The surface in play is a mostly helical face of a DUF86 domain-containing protein from Bacteroidota, where greasy residues sit among charged ones. The binder is an antibody Fv whose heavy chain (HC) and light chain (LC) share this face. Every structure and every verdict below comes from a computer model scoring the interface; nothing was measured. Residues are numbered straight along each chain.

The target: MKPDITDFLEDILKYSEMARQVKETTSLDVLNSFSLESLALSKSLEVIGEAVKQIPETTRNNYPEIPWSQIARLRDKLIHHYWNTEMIRLIDIVENYLPDLERVVKQILEDLNAE

The starting antibody, and so the first parent sequence: VH: EVQLVESGGGLIQPGGSLRLSCAASGLTLNNPLMSWVRQAPGKGLEWVSVINNLGLTAYADSVKGRFTISRDNSKNTLYLQMNSLRAEDTAVYYCAREGLDSYSWGQGTLVTVSS VL: DIQMTQSPSSLSASVGDRVTITCQASQDISRFVNWYQQKPGKAPKLLIYDADFLQTGVPSRFSGSGSGTDFTFTISSLQPEDIATYYCQQHFVFPETFGQGTRLEIK

The predicted pose of the binder on its target:
Amino acid sequence: MKPDITDFLEDILKYSEMARQVKETTSLDVLNSFSLESLALSKSLEVIGEAVKQIPETTRNNYPEIPWSQIARLRDKLIHHYWNTEMIRLIDIVENYLPDLERVVKQILEDLNAE
Amino acid sequence: EVQLVESGGGLIQPGGSLRLSCAASGLTLNNPLMSWVRQAPGKGLEWVSVINNLGLTAYADSVKGRFTISRDNSKNTLYLQMNSLRAEDTAVYYCAREGLDSYSWGQGTLVTVSS
Amino acid sequence: DIQMTQSPSSLSASVGDRVTITCQASQDISRFVNWYQQKPGKAPKLLIYDADFLQTGVPSRFSGSGSGTDFTFTISSLQPEDIATYYCQQHFVFPETFGQGTRLEIK
């Protein structure tokens, strides 16, 4: 039995908060190196990418402002371990893409609960 | 929609310095990932540098130690400080905003390094 | 650094022809290749992102395919306005390197 979409939406929110907390509480030198913190950030974005793949196309089409396909592919980008290079992009994703994704996911959850 | 406008290009002697500016408008994301890309006359595109919202940078080997990318987020402006200029630095310099969902380019500014 | 080897360097074709341009990466870059069109005196324009996704507003005659190291860009039926230089770019890791370009001309 597949998990329902609510589980994937909640995973997105959970791992987005972890990614934000790691970015906010970790010095740039530690984050830009091979560390527990950089691995946690990478893993969080990987899980977010996997969860986004499970959201139906019909639902994603209601929010064309979100780059769903590119977010879903984060795992594929994260298979390379050049941490300083990857952190430049991963930090940009946390700062500039996760806030809108969180807002939309909260709206989707709210809509599902109102049914 | 994003608009990017470069300025500061011109004619300079070898060994000289120039500072390029890129004014960004229409950006709805905080502190986007920004790049410089150049194109020598009649030649292909060459990536030069990137900067993220926390000031992490990367440079092409051909410009390391001579060029410095920076940004002023309060003015929504990207800079490229070019020192120790060489004839091979002659190019149109494009400012670019790189996102998961887009890759926006300015119209470019010409830098000519010649005696 | 990842090198992108683009071929051919120039190409001449007739209106209506199918045009194919290839790009080879020096290492596995998954599907993280973009294709750009650049007309004389203009900035590059993104046509295809992530190997096969057509950018909004780009005509459907443009397409891309490939993964790993070998990538293909195709114009299914060449139009006169497609005269341009075309570039591939990897965006897997920095530096985000470009192919050498392919100049496309109409016979």

On the target, Leu28, Ile88, Ile91 and Ile93 supply the grease. Arg73, Lys77 and Arg89 bring positive charge, and Asp76, Asp92 and Glu95 bring negative. HC Leu54 and Leu56 cover the greasy part around Leu28, while HC Glu98 and LC Glu96 both form salt bridges with the target's Arg89.

How do HC Pro32Asn + LC Phe94Gln affect recognition of the target? Pro32, in CDR-H1, only grazes the target's Asp92 and Asn96. Phe94, in CDR-L3, lies against Thr85, Ile88 and Arg89. Predicted recognition suffers badly, and the parent sequence stays. The model can't place either new residue reliably, so there are no contacts to explain the drop. Losing an aromatic ring beside Ile88 may contribute, but the two mutations can't be separated.

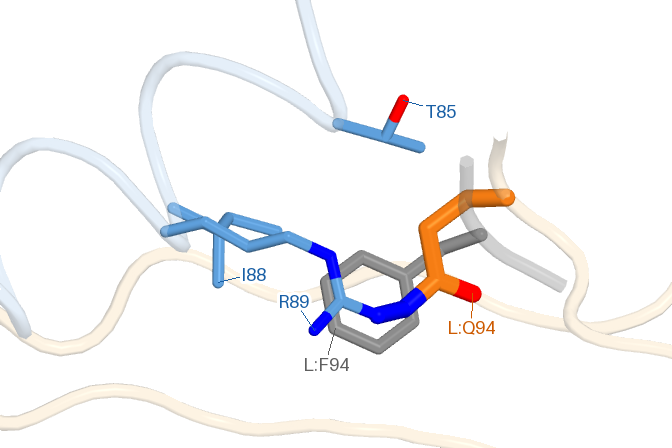
LC Phe94Gln, with old side chain gray, new one orange and target residues Thr85, Ile88 and Arg89 blue. Throughout, dashed lines are the polar contacts of just the one model drawn; the description keeps to bonds found in a majority of the models.

Does HC Leu33Lys raise predicted binding? Leu33 sits in CDR-H1, resting on the target's Asp92 and hydrogen-bonding to it through its own backbone. It doesn't; predicted binding falls sharply, and the parent sequence is kept. Again the model offers no trustworthy placement. An acid next door might seem to invite a lysine, but the target's Arg89 is also close, and a charged chain in place of a greasy one may simply be costly here.

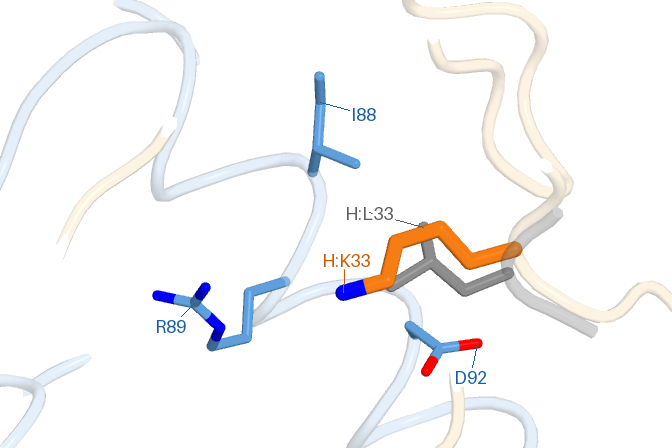
HC Leu33Lys, shown with target residues Ile88, Arg89 and Asp92.

Is the LC Phe32Asn variant predicted to be a poorer binder than the parent sequence? Phe32, in CDR-L1, lies over Arg73, Asp76 and Lys77 of the target. No, it's predicted to be a better binder, and it becomes the new parent sequence. Asn32 hydrogen-bonds to Lys77, and nearby LC Ser30 picks up a hydrogen bond to Asp76. LC Asp50 trades its salt bridge with Arg73 for a hydrogen bond to Gln70. The likely reason is polarity: a small amide suits this charged patch better than a bulky ring.

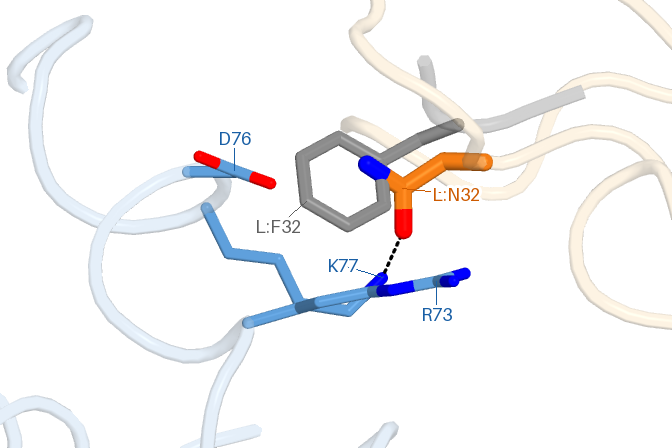
LC Phe32Asn, shown with target residues Arg73, Asp76 and Lys77.

Is there any predicted binding benefit from HC Pro32Lys + LC Asn32Phe? The heavy-chain proline still makes only light contact with Asp92 and Asn96, and LC Asn32 holds its hydrogen bond to Lys77. The light-chain half puts the original Phe back. None; the pair is a predicted liability, and the parent sequence stands. Lys32 does gain a hydrogen bond to the target's Asn96, while Phe32 returns to Asp76 and Lys77. Restoring the Phe probably accounts for some of the loss, given the previous round, but the lysine's share is unknown.

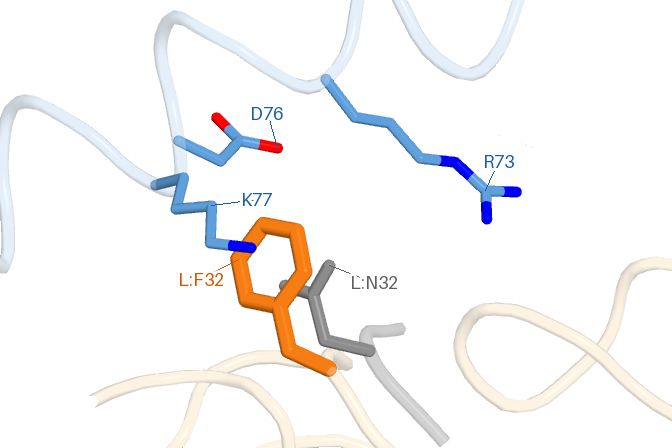
LC Asn32Phe, shown with target residues Arg73, Asp76 and Lys77.

Is the HC Pro32Arg + LC Asn32Phe variant predicted to bind the target more avidly than the parent sequence, or less? The starting contacts are the same: a glancing proline, and an asparagine hydrogen-bonded to Lys77. Less avidly, by prediction, so nothing is carried forward. Arg32 lies against Asn96, and Phe32 again covers Asp76 and Lys77. The returning Phe gives up the polar contact with Lys77, a plausible part of the cost, though Arg32 can't be cleared of blame.

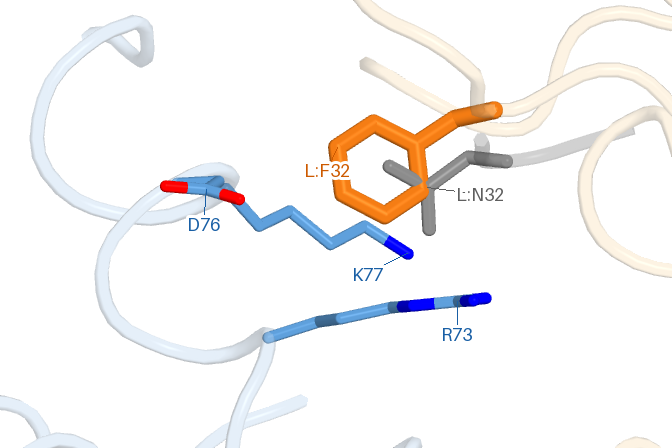
LC Asn32Phe from the pairing with HC Pro32Arg, shown with target residues Arg73, Asp76 and Lys77.

What do HC Leu56Phe + LC Val93Ser do to recognition? Leu56, in CDR-H2, nestles among the target's Leu28, Asn32, Met87 and Ile88. Val93, in CDR-L3, has only slight contact with Thr85. Predicted recognition looks essentially the same, and the parent sequence doesn't change. Phe56 keeps Leu28 and Ile88 and adds Ile91, but loses Asn32 and Met87. Ser93 merely brushes Ile79. One greasy side chain replacing another may explain the even result at position 56.

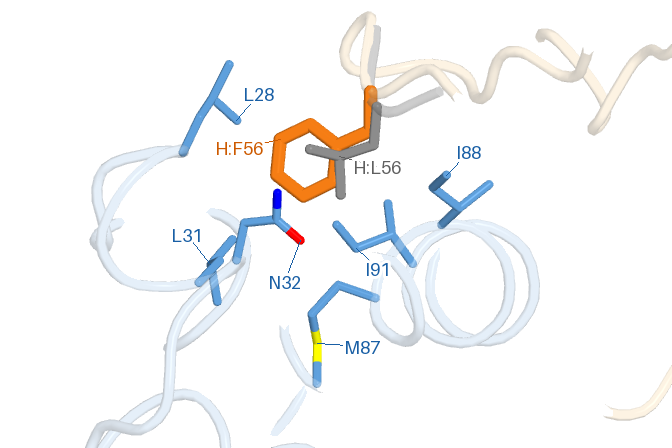
HC Leu56Phe, shown with target residues Leu28, Leu31, Asn32, Met87, Ile88 and Ile91.

Does LC Arg31Lys raise predicted binding? Arg31, in CDR-L1, lies along the target's Arg73, an awkward pairing of two positive charges. It doesn't; predicted binding is flat, and Arg31 stays. Lys31 settles against Arg73 in the same way, with the same repulsion. The mutation keeps the charge, which probably explains why so little changes.

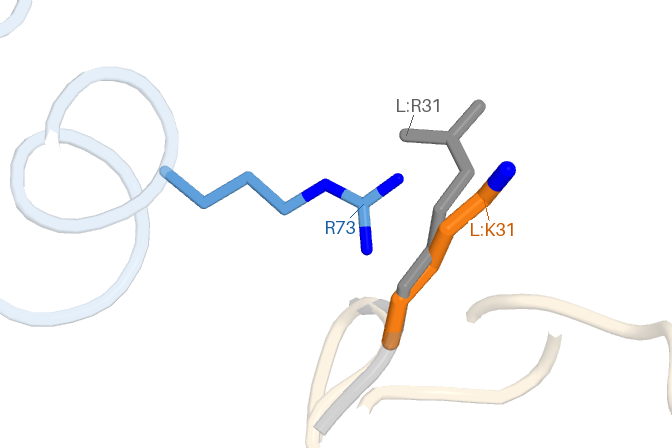
LC Arg31Lys, shown with target residue Arg73.

Is the HC Asn30Thr + LC Phe92Leu variant predicted to be a poorer binder? Asn30, in CDR-H1, touches Glu95 and hydrogen-bonds through its backbone to Asn96. Phe92, in CDR-L3, lies on Lys77 and His80. No, a better one by prediction, and both mutations join the parent sequence. Thr30 has only light contact with Glu95 and Asn96, while Leu92 sits on Lys77 and Ile79. Elsewhere, LC Arg31 gains a salt bridge with Asp76. Leucine's greasy fit beside Ile79 may help, but the round doesn't show which mutation matters.

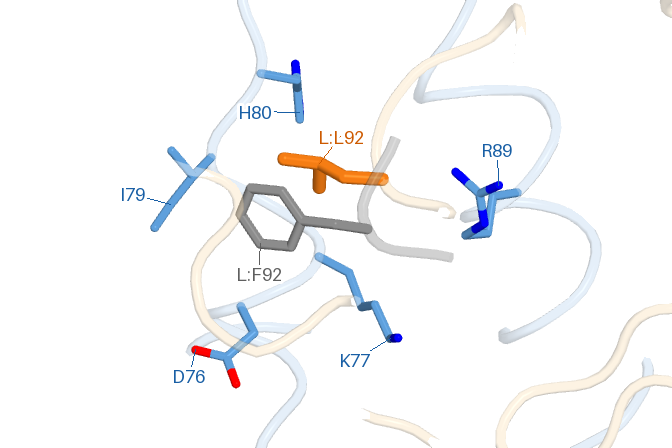
LC Phe92Leu, shown with target residues Asp76, Lys77, Ile79, His80 and Arg89.

Any predicted binding benefit from HC Gly99Val + LC Phe94Asn? Gly99, in CDR-H3, just brushes the target's Tyr97, and Phe94 still covers Thr85, Ile88 and Arg89. None; it's a large predicted liability, and the parent sequence remains. Val99 also does no more than brush Tyr97. Asn94 hydrogen-bonds to Arg89 but drops Thr85 and Ile88, and HC Leu100 loses its backbone hydrogen bond to Tyr97. One polar contact probably can't replace the ring's broad greasy surface, though Val99 may share the blame.

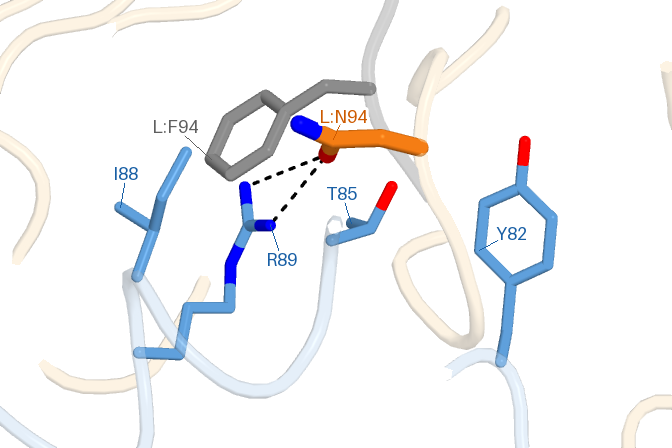
LC Phe94Asn, shown with target residues Tyr82, Thr85, Ile88 and Arg89.

Is the LC Arg31His variant predicted to bind less avidly than the parent sequence, or more? Arg31 now lies on Arg73 and forms a salt bridge with Asp76. Equally avidly, the model predicts, so Arg31 is kept. His31 still rests on Arg73 and swaps the salt bridge for a hydrogen bond to Asp76. Keeping a polar link to that acid is a reasonable explanation for the tie.

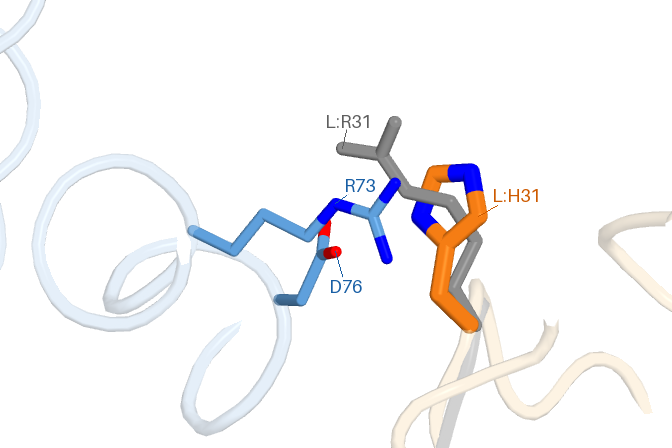
LC Arg31His, shown with target residues Arg73 and Asp76.

How does LC Phe94Tyr change recognition? Here the phenylalanine against Thr85, Ile88 and Arg89 is tested alone. Predicted recognition is essentially unchanged, and Phe94 stays. Tyr94 keeps all three contacts and adds a hydrogen bond to Arg89. The aromatic ring is preserved, which likely matters more than the extra hydroxyl.

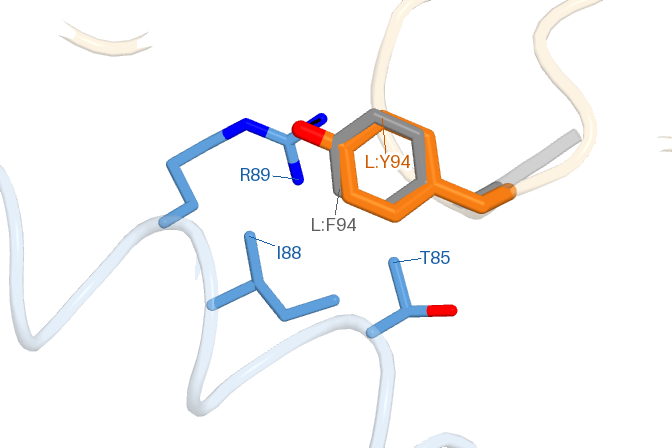
LC Phe94Tyr, shown with target residues Thr85, Ile88 and Arg89.

Do HC Thr30Tyr + LC Leu92Trp raise predicted binding? Thr30 has slight contact with Glu95 and Asn96, and Leu92 covers Lys77 and Ile79. They don't; predicted binding drops, and the parent sequence holds. Tyr30 gains nothing firm. Trp92 spreads over Asp76, Lys77 and His80 but leaves Ile79. Its bulk may disturb the neighborhood, since LC Ser30 loses its contact with Asp76, but either mutation could be responsible.

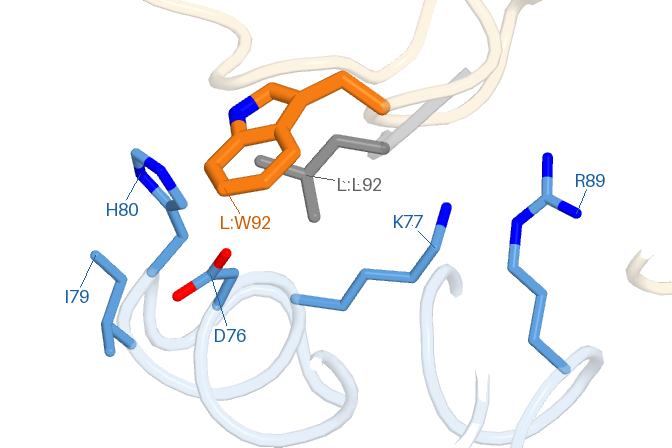
LC Leu92Trp, shown with target residues Asp76, Lys77, Ile79, His80 and Arg89.

Is LC Leu92Glu predicted to be a poorer binder than the parent sequence? The same leucine, on Lys77 and Ile79, is now changed by itself. Yes, a poorer one by prediction, so Leu92 remains. Glu92 hydrogen-bonds to His80 and rests on His81, giving up both earlier contacts. Despite the positive charge of nearby Lys77, no salt bridge to it appears. Trading a greasy side chain for a charged one next to Ile79 is the likely cost.

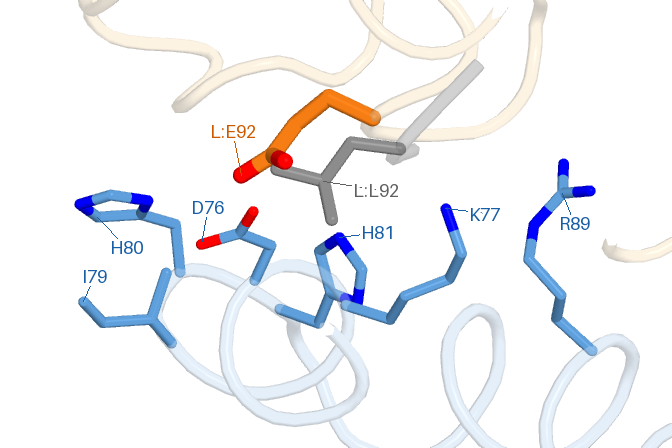
LC Leu92Glu, shown with target residues Asp76, Lys77, Ile79, His80, His81 and Arg89.

Is there a predicted benefit from HC Pro32Ala + HC Asp101Gly? Pro32 grazes Asp92 and Asn96, while Asp101, in CDR-H3, sits against Pro67 and Gln70. None; the pair is a predicted liability and isn't adopted. Ala32 makes the same faint contacts as the proline. Gly101 barely reaches Gln70, and HC Leu100 loses Ile71. Removing a whole side chain at 101 is a plausible cause, but the round can't rule out the alanine.

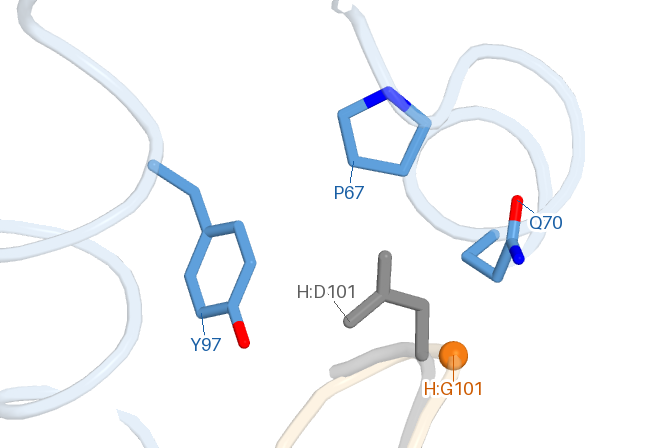
HC Asp101Gly, shown with target residues Pro67, Gln70 and Tyr97.

Is the HC Asn53Gly + HC Leu56Met variant predicted to bind more avidly than the parent sequence, or less? Both positions lie in CDR-H2: Asn53 against Glu95, Leu56 among Leu28, Asn32 and Ile88. More avidly, by prediction, and both mutations are carried forward. Gly53 keeps only a trace of contact with Glu95, while Met56 covers Leu28, Met87 and Ile88. Nearby, HC Arg97 gains a salt bridge with Asp92. Methionine's long, greasy side chain seems well suited to this patch, though the gain belongs to the pair.

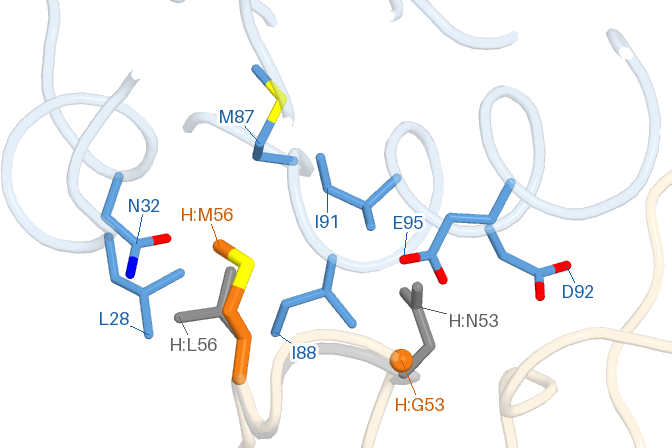
HC Asn53Gly + HC Leu56Met, shown with target residues Leu28, Asn32, Met87, Ile88, Ile91, Asp92 and Glu95.

That last parent sequence is the overall best, and it's predicted to bind far better than the starting antibody. It carries LC Phe32Asn, HC Asn30Thr + LC Phe92Leu and HC Asn53Gly + HC Leu56Met.

The final design: VH: EVQLVESGGGLIQPGGSLRLSCAASGLTLTNPLMSWVRQAPGKGLEWVSVINGLGMTAYADSVKGRFTISRDNSKNTLYLQMNSLRAEDTAVYYCAREGLDSYSWGQGTLVTVSS VL: DIQMTQSPSSLSASVGDRVTITCQASQDISRNVNWYQQKPGKAPKLLIYDADFLQTGVPSRFSGSGSGTDFTFTISSLQPEDIATYYCQQHLVFPETFGQGTRLEIK

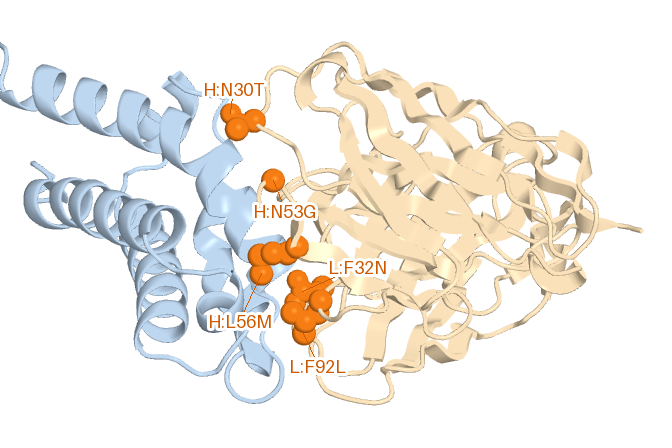
The whole final complex, with target pale blue, binder pale orange and the side chains that differ from the start as orange spheres.

So what does this target want from a binder? The predictions favor greasy side chains where the surface is greasy. HC 33 should stay leucine rather than lysine, and HC 56 accepts leucine or methionine, probably phenylalanine too. LC 94 wants an aromatic ring: Phe and Tyr score alike, while both polar replacements came with large losses, though each had a partner mutation. LC 92 favors leucine over glutamate; the case against larger rings there is weaker, because those were only tested in pairs.

Around Arg73, Asp76 and Lys77, the predictions favor polarity. Asparagine beats phenylalanine at LC 32, and LC 31 tolerates Arg, Lys or His. HC Pro32 is best left alone, since every replacement came in a losing pair, and the same caution covers HC Gly99 and Asp101. The salt bridges from HC Glu98 and LC Glu96 to Arg89 were never tested, but they are present at both the start and the finish, and opposite charge makes them sensible to keep.